The target is the flagellar protein FlhE from Pseudomonas.

Target sequence: MLSASRIALVLLAGLDVAMAGSYQSSAALPVIHSKGYLHTIELPVSRHVPPAAMIKNTSWSWNVAGWPQGLEVYLCQGASLCLDITRQRTGSTTFFDNRFADRKFHYAIRVGAAGRVPVAGQQGRVTINW

Starting nanobody, numbered sequentially along the chain: EVQLVESGGGLVQPGGSLTLSCAASGFISNVFIMAWYRQAPGKKRELVAGITDEGSTKYMDSVKGRFTISRDNAKNSVYLQMNSLRAEDTAVYYCATGLGNLEDDYEKLGKWLWGQGTLVTVSS

The two are predicted to dock like this:
């Protein structure tokens, strides 16, 4: 009846509440009419992200009509960090781990020179866990 | 944090050649534009040349045909070959990278990373 080996499954209320959390953000993806032009679409950051919270996991979901040739999709944070997510319309990653969770993400989307336009964008979403 | 480090500047005579190099000190995504800007004394910083990851380029009119930009995506490096140098090419040259399109002049969004610059002096 007693499970004596208690893992500290119970988080300390005063210390753990500010450390863990999640938000989702989404935006419409554009209709792409031209090859080679990189569209950048901002994803708003939740106002409830604690200052200095560090990312523990990132997941995404994006969609466009059909399976267009030559489409490239990137999930980016800040000035220097983009993940190529072209091949997975949904997924998760540790690529952004240990970066600040209160910084904006962006989708970057382009049809490469060998691709075909138009591409009808639908939605891009990110979920940030800290 | 990632830094851009320029090299190759110096003193050169008119008609001479110089190669500028810029390398990132860490990971930068290949989708970023890489570009060279310059700033002469008393003037605003201006785009000299830019290049996309797919190899599309843009040059300011006064350098077209004399300067060639290239990049090595695997090394996150960009180069500027400067031939037929003129006195008016004297400036501090800055390497820059960021998201955007060459034709849109989008340096804003606060997303561009800049080097510290390398001085090119074209003088007899």
């Amino acid at each position: 009846m007693l499970s004596a080996s208690r893992i500290a499954l119970v988080l300390l209320a005063g210390l753990d509440v500010a450390m863990a959390g999640s938000y989702q953000s989404s935006a419409a993806l554009p209709v792409i009419h031209s090859k080679g032009y990189l569209h950048t679409i901002e994803l708003p950051v939740s106002r409830h992200v604690p200052p200095a919270a560090m990312i523990k996991n990132t997941s995404w979901s994006w969609n466009v009509a059909g399976w267009p040739q030559g489409l490239e999709v990137y999930l980016c944070q800040g000035a220097s960090l983009c993940l190529d997510i072209t091949r997975q319309r949904t997924g998760s990653t540790t690529f952004f781990d240990n970066r600040f969770a209160d910084r904006k993400f962006h989708y970057a989307i382009r049809v490469g020179a060998a691709g075909r336009v138009p591409v009808a964008g639908q939605q891009g979403r990110v979920t940030i866990n800290w | 944090e990632v830094q851009l480090v320029e090299s190759g500047g110096g003193l050169v005579q008119p008609g001479g050649s110089l190669t500028l190099s810029c390398a990132a000190s860490g990971f930068i995504s290949n989708v970023f534009i890489m570009a060279w800007y310059r700033q002469a004394p008393g003037k605003k910083r201006e785009l000299v040349a830019g290049i996309t990851d797919e190899g599309s380029t843009k040059y300011m009119d006064s350098v077209k045909g004399r300067f060639t930009i290239s990049r090595d995506n695997a090394k996150n490096s960009v180069y500027l070959q400067m031939n037929s140098l003129r006195a008016e090419d004297t400036a501090v040259y800055y390497c820059a990278t960021g998201l955007g399109n060459l034709e849109d002049d989008y340096e804003k969004l606060g997303k561009w990373l800049w080097g510290q610059g390398t001085l090119v002096t074209v003088s007899s």

All structures and effects described here are computed, and none has been confirmed by experiment.

The first variant changes the binder's Asp53 to Ile, Leu99 to Ile and Gly100 to Ser. In the starting design, which serves as the reference, Asp53 in CDR2 forms a salt bridge with target Arg110 and lies near the like-charged target Glu72. In CDR3, Leu99 rests against target Leu38, Cys76 and Cys82, while Gly100 grazes Leu38. The combination is computed to be unfavorable. Ile53 finds no lasting partner, and although Ile99 gains a backbone hydrogen bond with target Ala79, the binder shifts and its Phe27, Phe32 and Lys111 all lose contacts. The missing salt bridge and the displacement may outweigh the local gain.

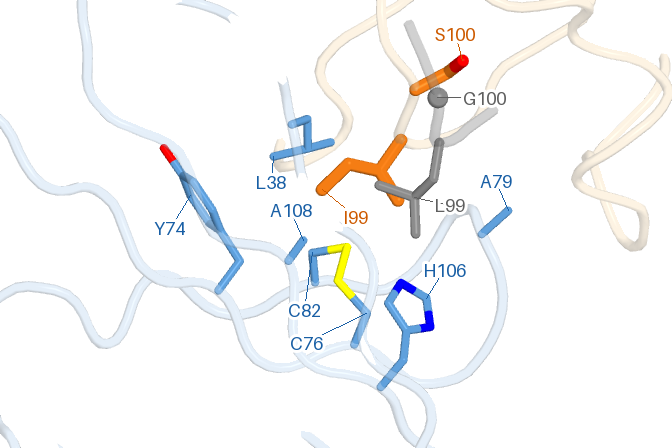
Leu99 to Ile and Gly100 to Ser, with old side chains in gray, new ones in orange, and target residues including Leu38, Cys76 and Ala79 in blue. Throughout, dashed lines are the polar contacts of just the one model drawn; the text follows the consensus of the predictions, so the two can differ.

Asp53 to Leu and Glu54 to Leu remove neighboring acids from CDR2. Both lie near target Glu72, and Asp53 pairs with target Arg110. These substitutions are predicted to impair binding severely, and the binder can no longer be placed reliably. Any relief from charge repulsion probably counts for less than the lost salt bridge.

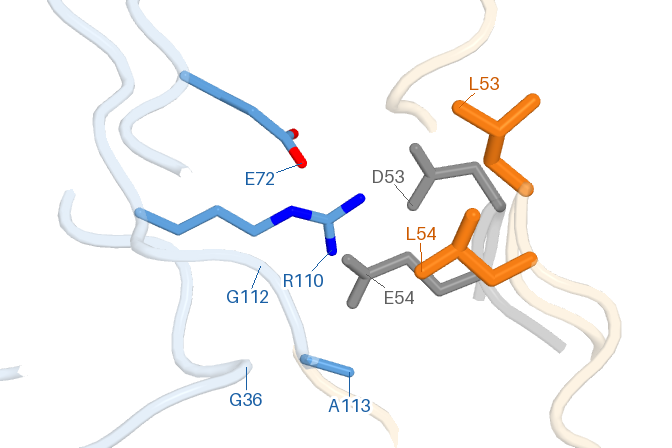
Asp53 to Leu and Glu54 to Leu near target Glu72 and Arg110.

In CDR3, Asn101 to Asp is paired with Trp112 to Ile. Asn101 lies against target Tyr37 and Leu38 and hydrogen bonds to the Leu38 backbone, while Trp112 only brushes target Ala79. The computed effect is strongly unfavorable, with no dependable bound structure. Aspartate has nearly the shape of asparagine, but its charged side chain cannot donate a hydrogen bond, which could spoil the fit to this target loop.

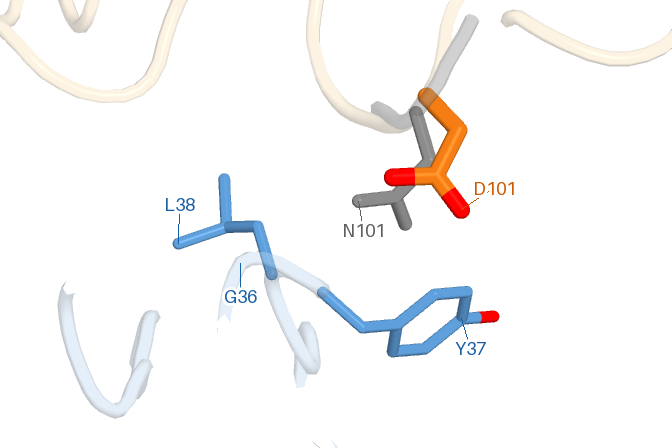
Asn101 to Asp, laid onto the reference pose, beside target Gly36, Tyr37 and Leu38.

The next variant carries Phe32 to Gln in CDR1 and Lys111 to Gln in CDR3. Phe32 contacts target Ala79, Ser80 and Cys82, and Lys111 also leans on Ala79. Together the substitutions are predicted to improve binding, and this variant becomes the reference. Gln32 keeps only the contact with Ser80, and Gln111 hardly reaches Ala79. These reduced contacts do not explain the gain, and neither substitution can be credited alone.

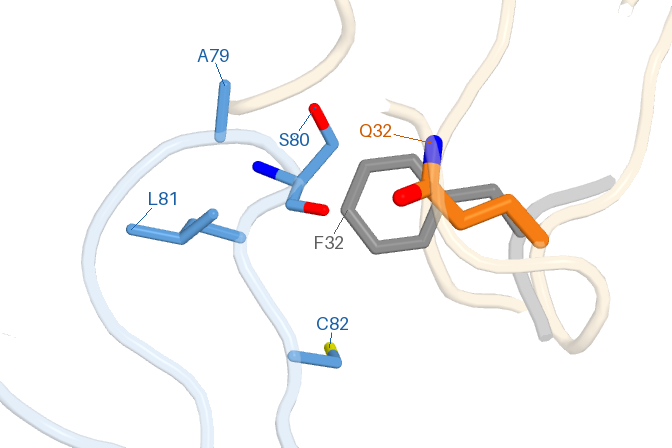
Phe32 to Gln alongside target Ala79, Ser80, Leu81 and Cys82.

Val31 to Trp and Gln111 to Met add hydrophobic bulk to the binder. Val31 in CDR1 sits against target Leu38 and Tyr74, while Gln111 skims target Ala79. This pair is computed to be unfavorable. Trp31 keeps Tyr74 but loses Leu38, whereas Met111 settles against target Gly78, Ala79 and His106 and makes a backbone hydrogen bond with Ala79. The large indole may fit poorly at position 31. Whatever the cause, extra contacts at one position do not guarantee a better design.

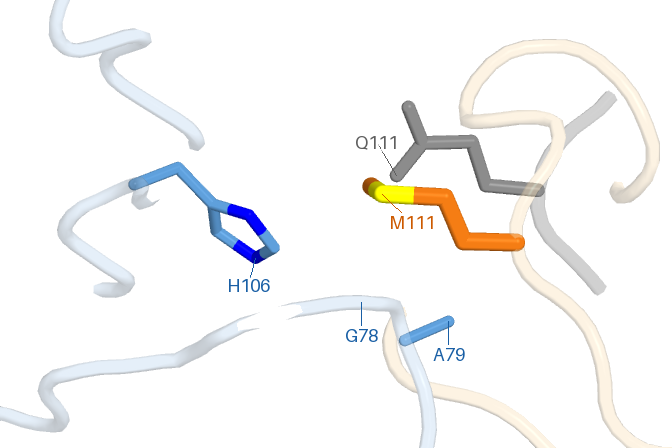
Gln111 to Met with target Gly78, Ala79 and His106.

Another variant combines Asp53 to Tyr, Leu99 to Val and Gly100 to Asn. In the reference, Asp53 bridges to target Arg110, Leu99 covers target Leu38, Cys76 and Cys82, and Gly100 just reaches Leu38. The prediction is impaired binding. Tyr53 has no stable contact, and Val99 and Asn100 make only glancing ones. Binder Asp104 gains a hydrogen bond to target Tyr37, but binder Phe27 leaves target Phe95. Tyrosine cannot supply the charge, and valine is plausibly too short to fill the space that leucine occupies.

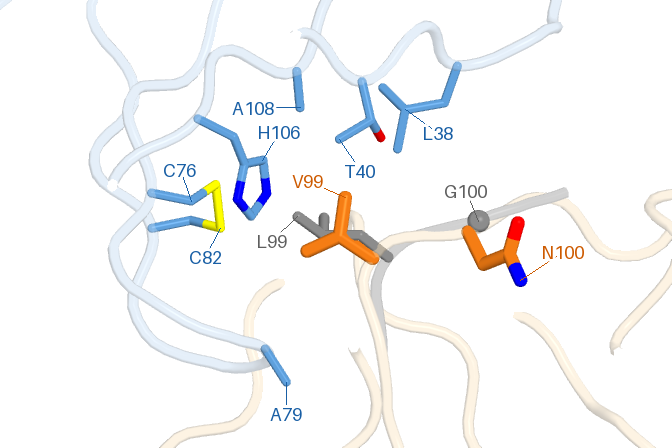
Leu99 to Val and Gly100 to Asn among target Leu38, Thr40, Cys76 and Cys82.

Gln32 to Arg and Asn101 to Met alter the binder's contact with target Ser80 and its hydrogen-bonded hold on the target's Tyr37 and Leu38 loop, respectively. The variant is computed to be highly unfavorable and yields no trustworthy placement. Methionine cannot reproduce the amide's hydrogen bond, a likely cost, although the new charge at position 32 may contribute.

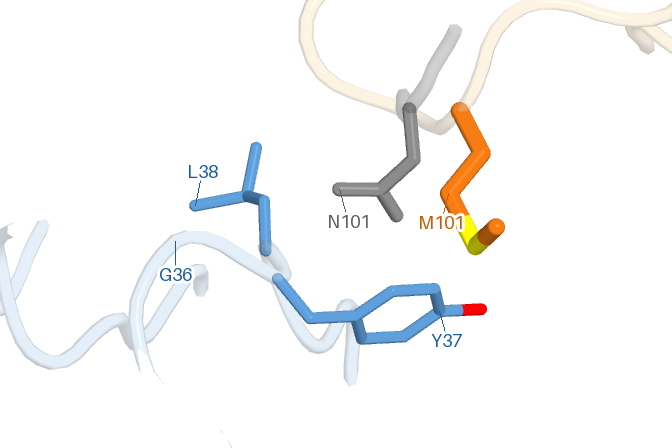
Asn101 to Met, superimposed on the reference pose, next to target Gly36, Tyr37 and Leu38.

The same binder positions now take Gln32 to Glu and Asn101 to Leu, again replacing the partners of target Ser80 and of target Tyr37 and Leu38. A large impairment of binding is predicted, and the bound arrangement is uncertain. Since opposite charges at position 32 accompany similar outcomes, the shared loss of Asn101 is the simpler explanation. Leucine is close to asparagine in size but lacks its polar group.

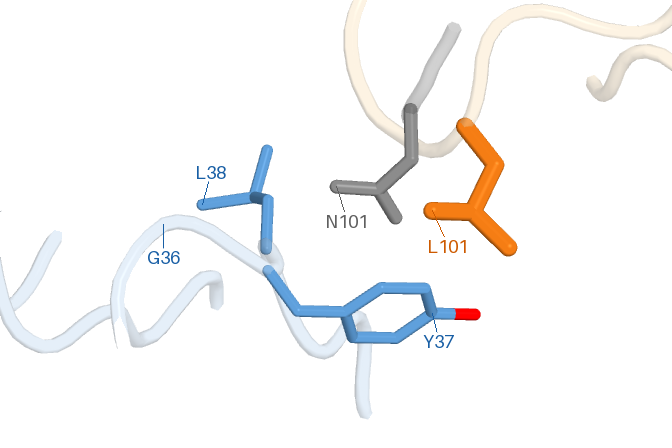
Asn101 to Leu, overlaid on the reference pose, with target Gly36, Tyr37 and Leu38.

Gln32 to Ser comes with Gly100 to Ile and Asp104 to Leu. Gln32 meets target Ser80, while in CDR3 Gly100 and Asp104 lightly touch target Leu38 and Tyr37, respectively. This set is computed to be very unfavorable, and no convincing complex emerges. Glycine permits backbone angles that a branched residue resists, so Ile100 might distort the loop between binder Leu99 and Asn101, though its effect is not isolated.

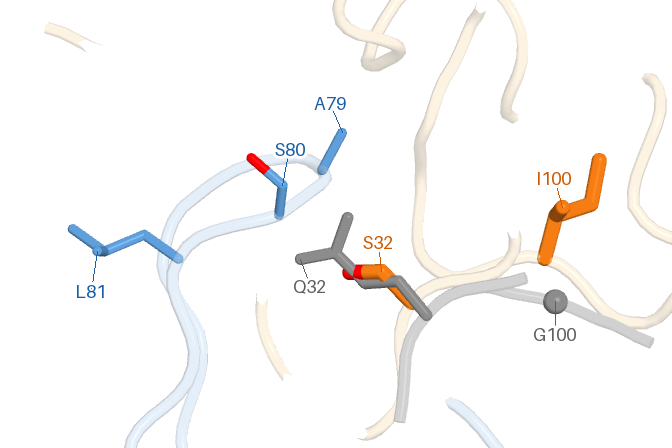
Gln32 to Ser and Gly100 to Ile, shown with target Ala79, Ser80 and Leu81.

Asp53 to Glu lengthens the acid that pairs with target Arg110, and Leu113 to Ser shrinks a CDR3 residue at the edge of target Ala79 and Ser80. The pair is predicted to impair binding greatly. Glu53 holds no steady contact, and Ser113 merely grazes Ala79. Binder Phe27 and Val31 also lose contacts, while binder Glu1 and Val2 pick up target Arg99 and Ser80. Charge alone seems insufficient at position 53, where the salt bridge may depend on the shorter reach of aspartate.

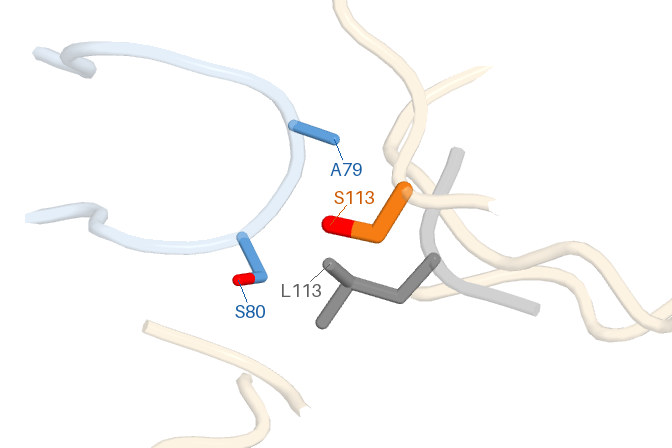
Leu113 to Ser near target Ala79 and Ser80.

The following variant makes Gln32 to Phe, Thr52 to Arg and Tyr106 to Pro. Gln32 rests on target Ser80, whereas Thr52 in CDR2 and Tyr106 in CDR3 have no consistent target partner. The combination is computed to be favorable and becomes the reference. Phe32 now lies against target Leu38, Tyr74 and Cys82, a different seat from the one it has in the starting design, and binder Val31 gives up Leu38 and Tyr74. Binder Ser29 gains hydrogen bonds to the backbone of target Ser80 and Cys82, and binder Asn30 meets Tyr74. Arg52 and Pro106 make no lasting contact, so any contribution from them is probably indirect. The rearranged CDR1, with its aromatic ring on a hydrophobic patch, is a plausible source of the gain.

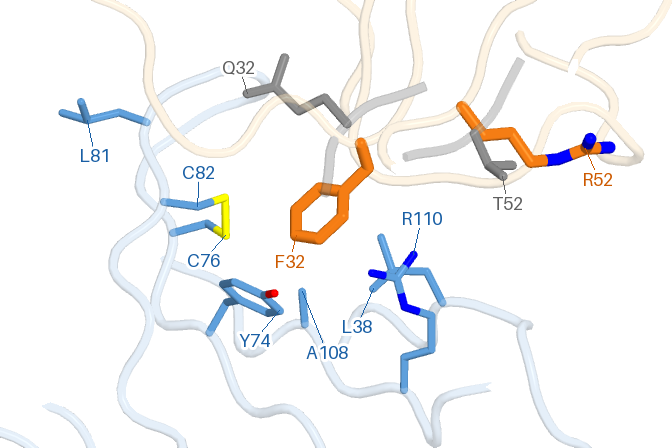
Gln32 to Phe and Thr52 to Arg, with target residues including Leu38, Tyr74, Cys82 and Arg110.

Val31 to Ala in CDR1 and Leu109 to Gly in CDR3 trim side chains that have no steady contact with the target in this reference. They are predicted to improve binding, and both are carried forward into a new reference. Neither new residue engages the target. Binder Ser29 adds a hydrogen bond to the backbone of target Ser80, while binder Asn30 loses one to target Cys82 and binder Leu99 leaves target His106. Smaller side chains may let the loops settle, but the contacts offer no clear explanation.

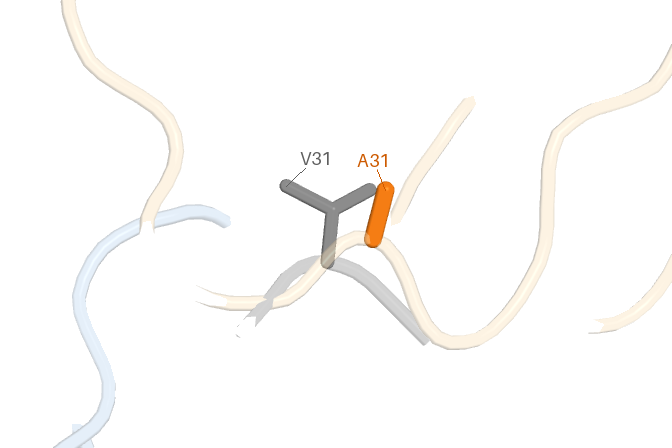
Val31 to Ala, with no target residue close enough to be drawn.

Leu99 to Tyr and Asn101 to Met return to CDR3, where Leu99 now sits on target Thr40 and Cys76 and Asn101 still holds target Tyr37 and Leu38. The result is computed to be strongly unfavorable, leaving the binder without a reliable position. Tyrosine may be too large for the leucine site, and the hydrogen-bonding amide at position 101 is again missing.

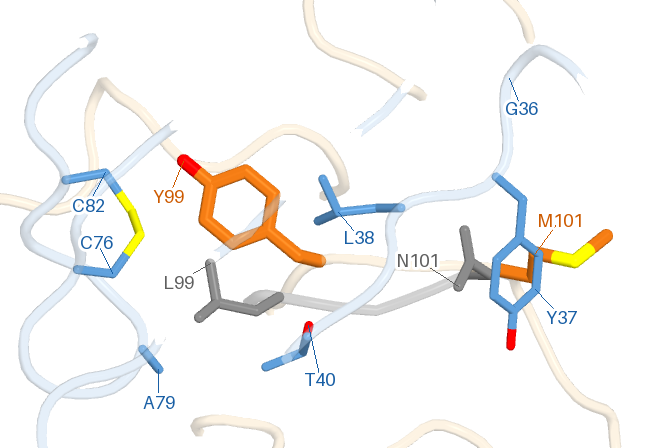
Leu99 to Tyr and Asn101 to Met, laid onto the reference pose, near target Tyr37, Leu38, Thr40 and Cys76.

Ile28 to Ser in CDR1 is combined with Gly98 to Phe and Gly100 to Ile in CDR3. Ile28 presses against target Ser80, and the glycines brush target Ala79 and Leu38, respectively. Predicted binding is severely impaired, and no well-defined complex results. Bulky residues on either side of binder Leu99 could crowd the interface or reshape the loop, while serine offers less packing surface at position 28.

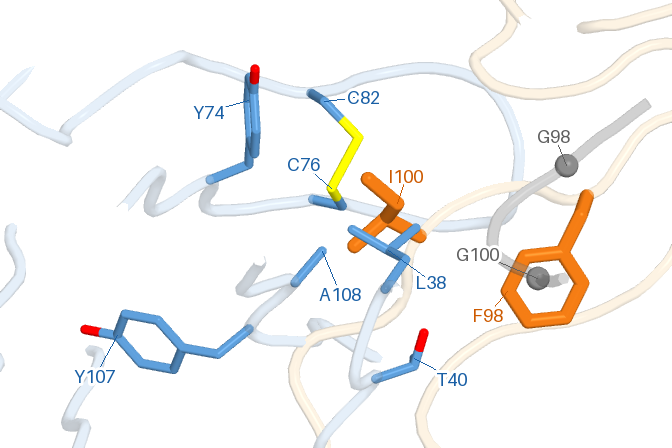
Gly98 to Phe and Gly100 to Ile, overlaid on the reference pose, among target Leu38, Thr40, Tyr74, Cys76 and Cys82.

Ser29 to Tyr, Asp53 to Gln and Asp104 to Tyr change a polar contact in each CDR. Ser29 hydrogen bonds to the backbone of target Ser80 and Cys82, Asp53 pairs with target Arg110, and Asp104 touches and hydrogen bonds to target Tyr37. These substitutions are computed to be highly unfavorable, with no credible placement of the binder. Tyrosine probably cannot tuck against the backbone as serine does, and glutamine lacks the charge for a salt bridge, but the individual costs cannot be separated.

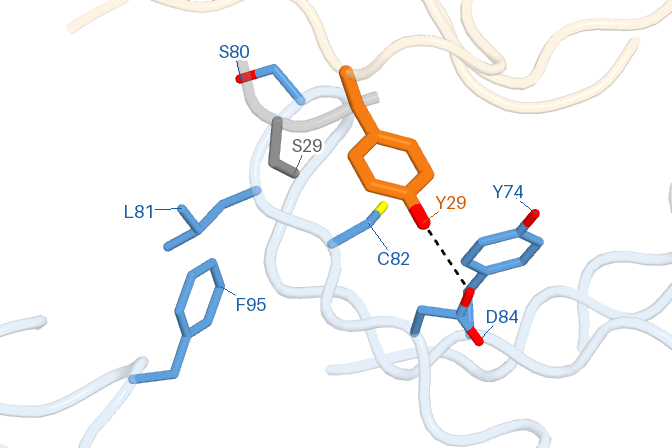
Ser29 to Tyr beside target Tyr74, Ser80, Leu81 and Cys82.

Gly98 to Phe is also tried with Asn101 to Val. Gly98 lies just within reach of target Ala79, and Asn101 bonds to the backbone of target Leu38. The pair is predicted to impair binding sharply, and the bound geometry is unresolved. Crowding at position 98 and loss of the hydrogen bond at position 101 are both plausible causes.

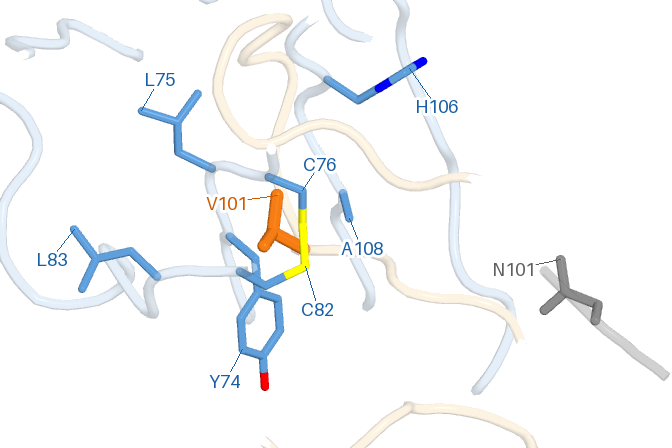
Asn101 to Val, superimposed on the reference pose, with target residues including Tyr74, Cys76, Cys82 and His106.

The best design of the series carries Val31 to Ala, Thr52 to Arg, Tyr106 to Pro, Leu109 to Gly and Lys111 to Gln, with Phe32 as in the starting sequence. It is computed to be far more favorable than the start, and its interface is predicted with confidence.

Its sequence is: EVQLVESGGGLVQPGGSLTLSCAASGFISNAFIMAWYRQAPGKKRELVAGIRDEGSTKYMDSVKGRFTISRDNAKNSVYLQMNSLRAEDTAVYYCATGLGNLEDDPEKGGQWLWGQGTLVTVSS

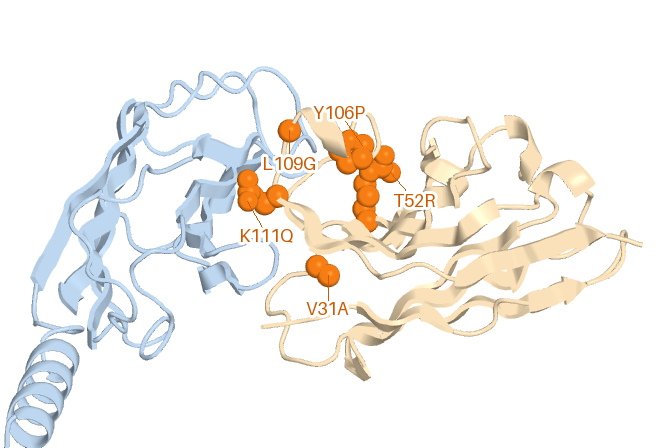
The whole final complex, with the target in pale blue, the binder in pale orange and the side chains that differ from the start as orange spheres.

Against FlhE, the predictions favor short polar side chains placed precisely around a modest hydrophobic center. On the binder, Ser29 bonds to the backbone of target Ser80 and Cys82, Asp53 pairs with target Arg110, Asn101 bonds to the backbone of target Leu38, and Asp104 bonds to target Tyr37. The center appears to suit an aromatic Phe32 against target Leu38, Tyr74 and Arg110, and a medium-sized aliphatic Leu99 against target Thr40 and Cys76. Binder Phe27 and Ile28 cover target Leu81 and Ser80, while the neutral binder Gln111 rests on target Ala79 and hydrogen bonds to target His106.

The predictions argue against replacing the binder's Asp53, Leu99 or Asn101, even with close chemical relatives, and against adding bulk at its positions 29, 31, 98 and 100. Because every variant combines substitutions, this advice is firmest where different replacements repeatedly point the same way, as they do at binder Asp53, Leu99, Gly100 and Asn101.